A phenylalanine, set among alanines and leucines on the face of a helix, marked the site on this target, a Zn-dependent protease from Actinomycetes. The binder was a helical minibinder of 90 residues. All structures and effects on binding described here came from modeling, and none was tested by experiment.

Target: MIWDPATVTVGEQIVSEGLADAFARQLYGDELGYARVGVPHLHDDAVFAKVVSGLEITGMQNFTAWVHGDETAARYGGTPVGLPTGAVYAVGNRLVDAYLAATGRTAAEALLVDRRDVIDTALT

Starting binder: SLKERLEEIAEKAEEFLDEFYEEGEDLEGLLEALDGLIFYYDMSAYGKALLKAFSKPIQKLAEKGNNPITKETVDELKEALRKALKEILA

Predicted starting complex, target first:
């Protein structure tokens, strides 16, 4: 899928990160498969709910906070939204894990799936 | 074809490994080059996933302070990349 900054969503960005982590776990084991900044937030239901509320958001001005976190937003002129650094990795991994559990697919197979379909299945 | 494109991306990544080893560069420089490759060659979700997943072993080694890149490290990383490519193309 070709990235288009005008139409790509927060959800598509974070699922891409989660798929890459899940694929790395499939290949190299769990130690290498989680971005360290996301690990503290893997079980944070408030972060999960917040990010899920914004999955359809588009626009580069929104990605600094919604994908990268409030610290990045403050640094580069975005508007903070109440998200920590690493939220994208935590929520992306949870969405992808839910998808894989629901479908029985491997991470490598899930790379073929439209990222919006990954989200829809994960939240069903 | 998807196979030819992924093999081209993998070939470029291996070229970066060899070049960074030969020039005495470090793993952090390699990660920056791979990020640039993802940026310019993000032709598909597969290419992006290949390079992002391949970057994980490199990030782990860089955290240990492996600087500069060694020949043993290059060989290990090439095997990791080839494993990732084989799995995507399976």
């Amino acid at each position: 899928m070709i990235w288009d900054p005008a139409t790509v969503t927060v959800g598509e960005q974070i699922v891409s990160e989660g798929l890459a982590d899940a694929f790395a776990r499939q290949l190299y084991g769990d130690e290498l498969g989680y971005a360290r900044v996301g690990v503290p937030h893997l079980h944070d239901d408030a972060v999960f709910a917040k990010v899920v509320s914004g999955l359809e958001i588009t626009g580069m001005q929104n990605f600094t906070a919604w994908v990268h976190g409030d610290e990045t937003a403050a640094r580069y002129g975005g508007t903070p939204v109440g998200l920590p650094t690493g939220a994208v990795y935590a929520v992306g991994n949870r969405l992808v894990d839910a998808y894989l559990a629901a479908t029985g697919r491997t991470a490598a197979e899930a790379l073929l799936v439209d990222r919006r379909d990954v989200i829809d299945t994960a939240l069903t | 074809s998807l196979k030819e494109r992924l093999e081209e991306i993998a070939e470029k990544a291996e070229e970066f490994l060899d070049e960074f080893y030969e020039e005495g560069e470090d793993l952090e420089g390699l990660l920056e080059a791979l990020d640039g490759l993802i940026f310019y060659y993000d032709m598909s979700a597969y290419g992006k996933a290949l390079l992002k997943a391949f970057s994980k072993p490199i990030q782990k080694l860089a955290e240990k302070g492996n600087n500069p890149i060694t020949k043993e490290t290059v060989d290990e990383l090439k095997e990791a990349l080839r494993k990732a490519l084989k799995e995507i193309l399976a």

In the starting model, binder helices 3 and 4 lay across that phenylalanine, F23, and the target's nearby A20, A24, L27, Y28 and L111. Salt bridges reached the target's E17, D21, E31 and R36. Every swap below was made in the binder, and a mutant was carried forward only if predicted to beat the best design so far.

K60->L + E63->T, when placed in helix 3 of the starting design, left predicted binding about where it was. L60 kept the lysine's contact with target L32 but gave up its salt bridge to E31, and T63 lost the bridge to R36. These charge pairs apparently contributed little, as is common where water competes for them.

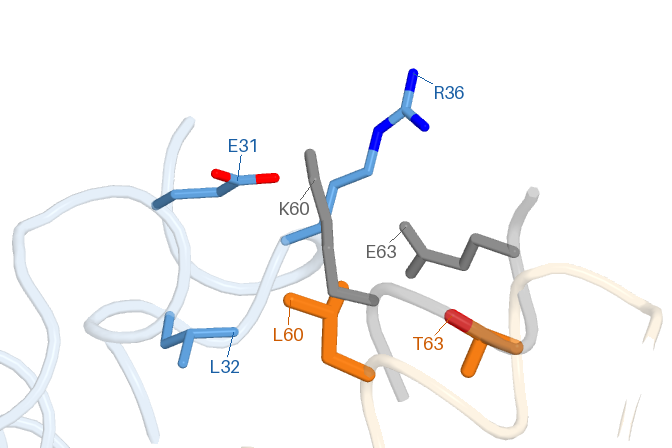
K60->L + E63->T near target E31, L32 and R36, with old side chains gray, new ones orange and target residues blue. Dashes in these pictures mark polar contacts in a single prediction; some don't hold up in repeat predictions, and the text doesn't count them.

Predicted binding after A53->R + E63->P was weaker, and the mutant could not be placed reliably on the target. A53 had rested against target F23 and A24, probably leaving little room for arginine. Proline could also have disturbed helix 3, so either swap might have been responsible.

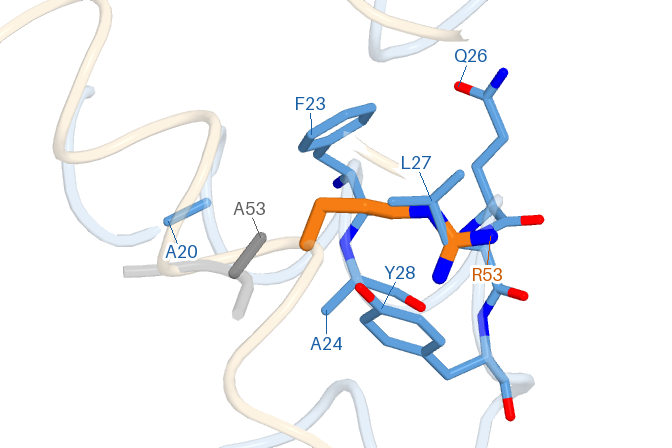
A53->R, laid onto the earlier design's pose, near target F23 and A24.

The Y46->Q mutant was compared with the starting design, and its modeled binding was judged better. The tyrosine, on helix 3, had leaned on target L111 and L112. Glutamine still touched L111 and added a hydrogen bond to its backbone, suggesting that a polar partner suited this spot more than a ring did. Q46 was carried forward.

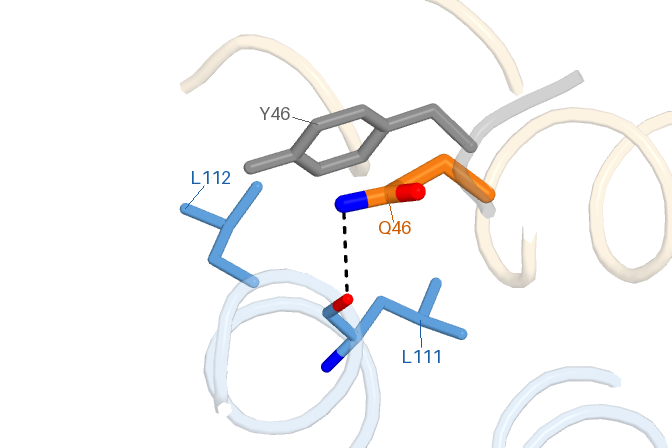
Y46->Q beside target L111 and L112.

A49->Q, added to that design, left expected binding essentially unchanged. The alanine on helix 3 had touched target A20 and L111, whereas glutamine kept L111 and hydrogen-bonded to S16. However, the binder shifted, losing contacts that included binder K48's salt bridge to target E17. Gains and losses may have canceled.

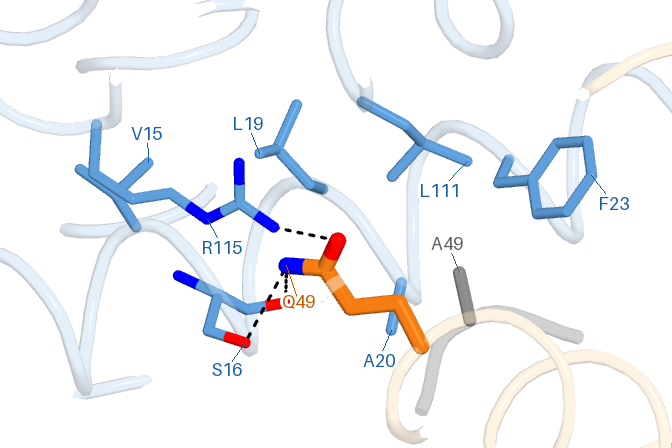
A49->Q among target S16, A20 and L111.

Binding after A49->I + E87->N was predicted to be stronger. Isoleucine extended the alanine's contacts to target S16 and L19, plausibly filling a largely nonpolar hollow. On helix 4, N87 kept the hydrogen bond to target Q26 and touched L27 as well as F23. Neither swap was tested alone, and both were kept.

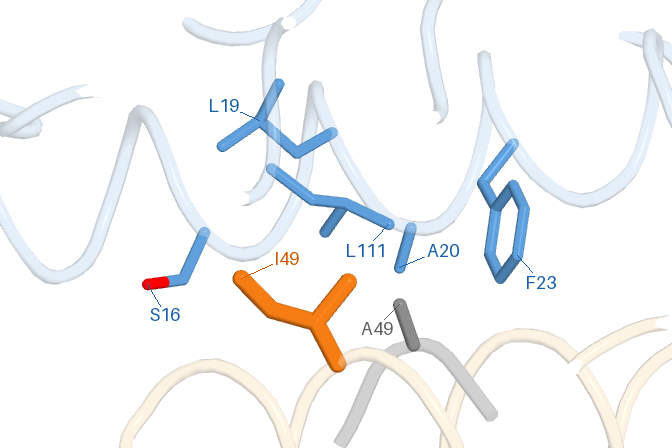
A49->I among target S16, L19, A20 and L111.

The A80->I mutant was set against this new best design, and its computed binding was far worse. A80, on helix 4, had nestled against target Y28 and hydrogen-bonded to it through the backbone. Isoleucine still touched Y28, but that bond vanished, as did binder K83's hold on target L27. The branched side chain probably prevented the helix from approaching closely.

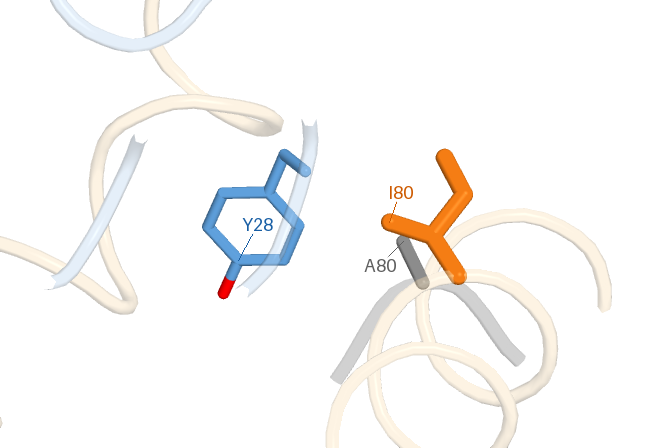
A80->I beside target Y28, with the old binder laid onto the new pose.

A53->L + A80->L, when placed in the best design so far, shifted predicted binding sharply for the worse. No dependable model of the complex emerged. The alanines had sat close against the target, A53 at A20, F23 and A24, and A80 at Y28, so crowding at either place was a likely cause.

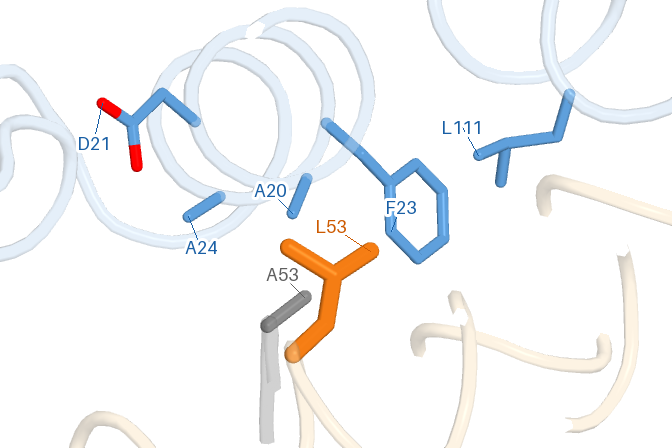
A53->L near target A20, F23 and A24.

Modeled binding after A45->P + N87->E was stronger. Where alanine had only grazed target R115, proline settled against it. The restored E87 kept the asparagine's contacts with target F23, Q26 and L27, and also reached A108. Either gain could have mattered, and since both residues at 87 had appeared in successful pairs, their ranking stayed open. Both swaps were carried forward.

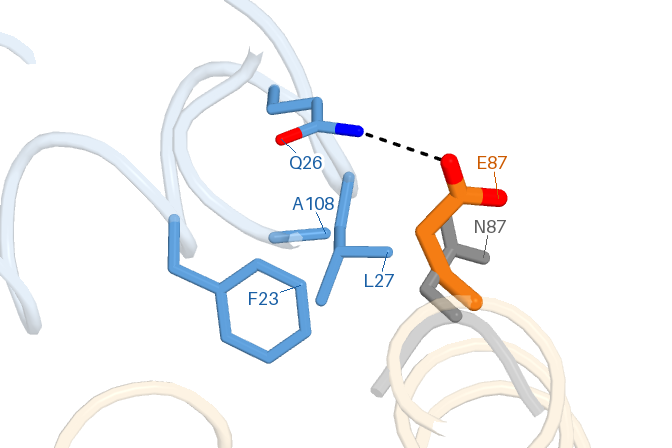
N87->E among target F23, Q26, L27 and A108.

The K52->R + F54->L + K60->E mutant was weighed against the best design so far, and its predicted binding was far worse. On helix 3, K52 had paired with target E17 and touched A20, F54 had brushed Y28, and K60 had lain on L32 near the like charge of R36. With no trustworthy placement for the mutant, contacts could not explain the loss.

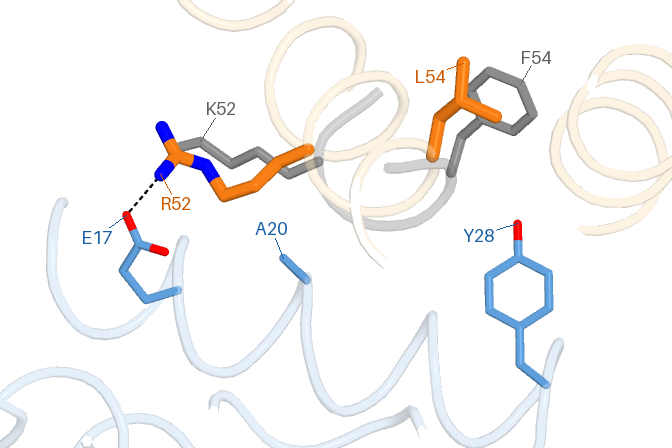
K52->R + F54->L near target E17, A20 and Y28.

E63->D + A84->I moved computed binding strongly in the unfavorable direction. D63 preserved the salt bridge to target R36, and I84, on helix 4, touched F23 as the alanine had. Elsewhere, binder I49 lost target S16 and L19, and binder A53 lost A20. Extra bulk at 84 may have tilted the binder, although that swap was not isolated.

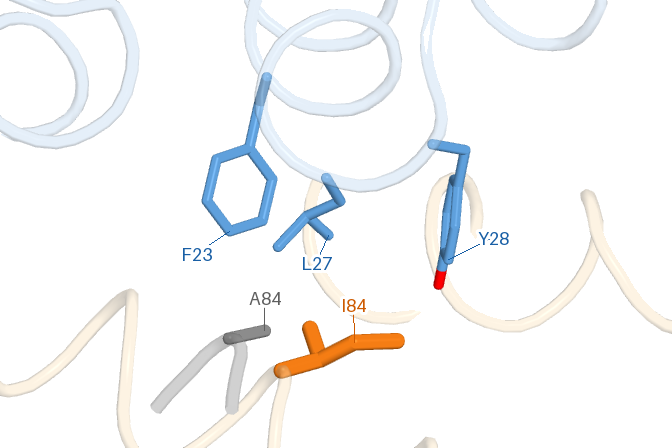
A84->I near target F23, L27 and Y28.

Binding after K48->E + A53->R + I88->T was expected to be much weaker, and the binder found no convincing position. K48 had hardly reached target W3, but I88, on helix 4, had covered F23 and L111. A smaller, polar residue there and renewed crowding at 53 were both plausible causes.

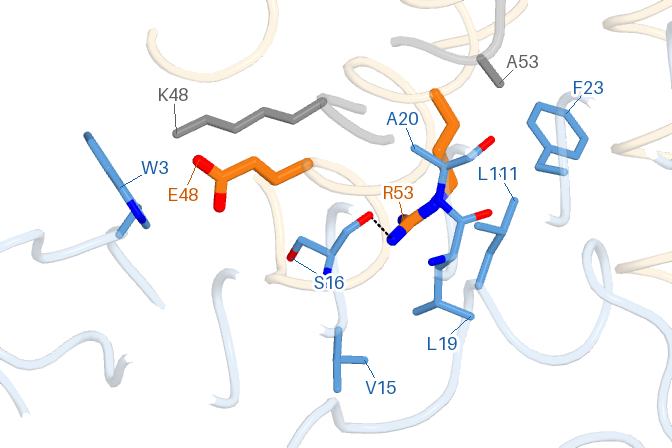
A53->R + K48->E near target W3, A20 and F23.

The L2->I + Q46->R + E63->R mutant was compared with the best design so far, and its modeled binding was roughly equivalent. Position 2, on helix 1, skimmed the target before and after. R46 lost the hydrogen bond to target L111, and R63 faced a like charge in R36. New contacts from binder R5 and M43 to the target's N-terminal stretch may have compensated.

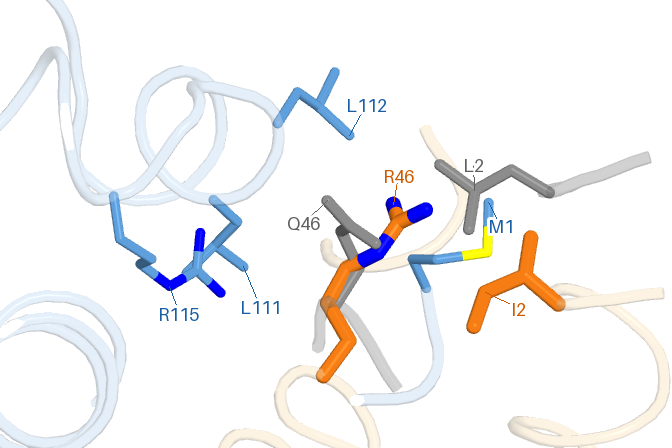
Q46->R + L2->I near target M1, L111 and L112.

K48->R + A84->S + I88->S, when introduced together, shifted predicted binding far to the unfavorable side. R48, like the lysine, scarcely met target W3. Both serines left target F23, with S84 touching L27 instead, and S88 giving up L111 too while hydrogen-bonding to Q26. The new bond seemingly could not repay the lost nonpolar cover.

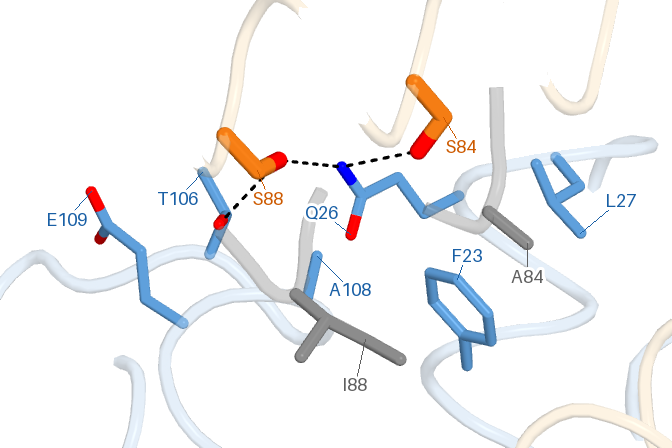
I88->S + A84->S near target F23, Q26 and L27, with the old binder laid onto the new pose.

Computed binding after E63->D + A84->K was far weaker, and the complex could not be modeled with confidence. D63 had managed to pair with target R36 earlier, so suspicion fell on lysine, a long, charged chain where alanine had met target F23. Both mutants carrying D63 fared badly, however, so it could not be cleared.

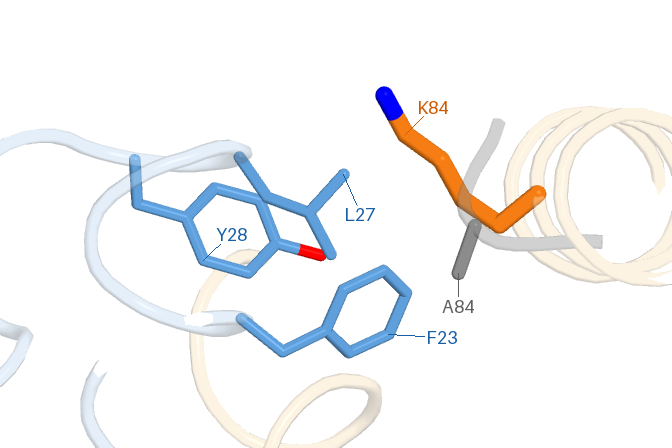
A84->K near target F23, L27 and Y28.

The I49->V + P57->L + K60->H mutant was set against the best design so far, and its predicted binding was better. Valine retained the isoleucine's contacts with target S16, L19, A20 and L111. L57 touched target Y28 as proline had, perhaps while steadying helix 3. H60 stayed on target L32 without the lysine's like charge near R36. The credit could not be divided, and all three swaps were kept.

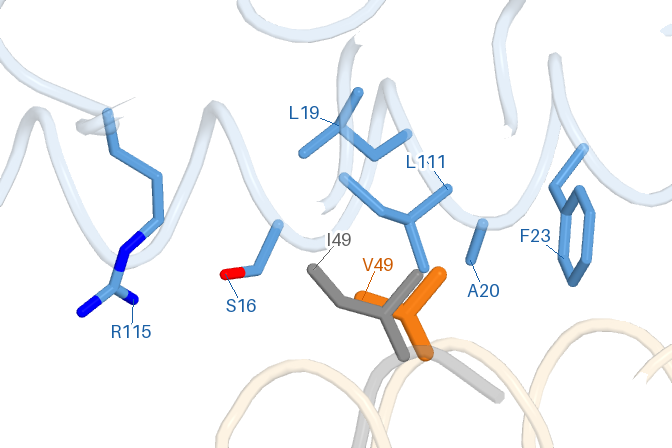
I49->V among target S16, L19, A20 and L111.

L50->F + L57->I, when placed in that design, greatly worsened expected binding. On helix 3, F50 pressed on target F23, which the leucine had merely grazed, and I57 added A24 and L27 to its contact with Y28. Yet binder P45 lost target R115, and binder Q46 lost its bond to L111. Added packing in the middle may have lifted that end of the helix.

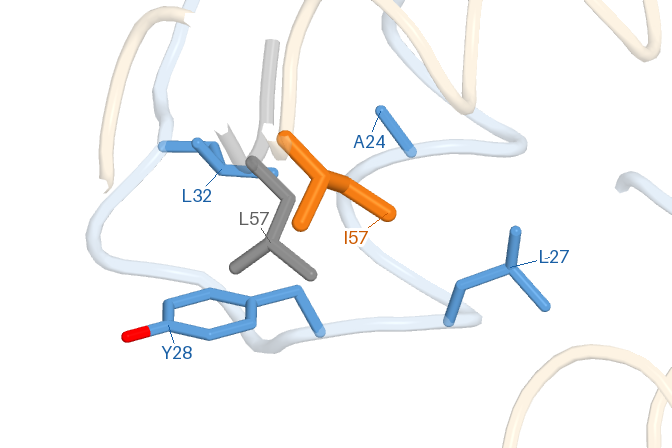
L57->I near target A24, L27 and Y28.

The best design overall therefore differed from the start by A45->P + Y46->Q + A49->V + P57->L + K60->H. It was predicted to bind far better than the starting design, with a confidently modeled interface.

Final binder: SLKERLEEIAEKAEEFLDEFYEEGEDLEGLLEALDGLIFYYDMSPQGKVLLKAFSKLIQHLAEKGNNPITKETVDELKEALRKALKEILA

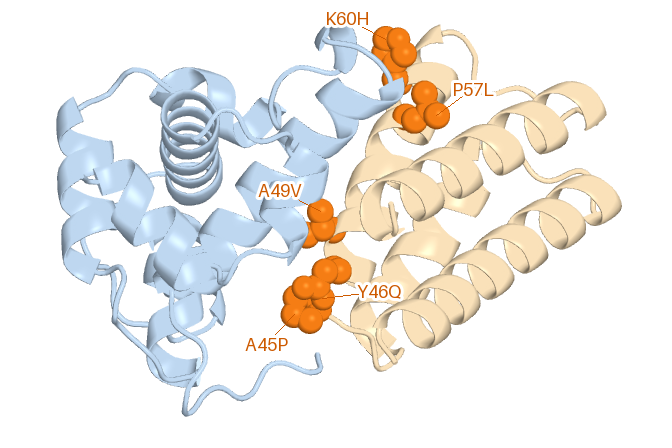
The whole final complex, with the target pale blue, the binder pale orange and side chains that differ from the start as orange spheres.

The predictions favored a close, mostly nonpolar fit around target F23. That meant alanine at binder positions 53, 80 and 84, isoleucine at 88 over target F23 and L111, and valine or isoleucine at 49 between target S16, L19, A20 and L111. Glutamine at 46 supplied a hydrogen bond to the target's L111 backbone, and glutamate or asparagine at 87 supplied one to Q26. Binder P45, L57 and H60 were favored as parts of combinations. Binder K52 and K56 remained paired with target E17 and D21, while the salt bridges from positions 60 and 63 appeared dispensable.

The models argued against bulk at binder position 80 and, on evidence from combined swaps, against larger residues at 53 and 84, small polar ones at 84 and 88, and F50 together with I57. Extra contacts were no guarantee of better predicted binding when they came at the cost of existing ones.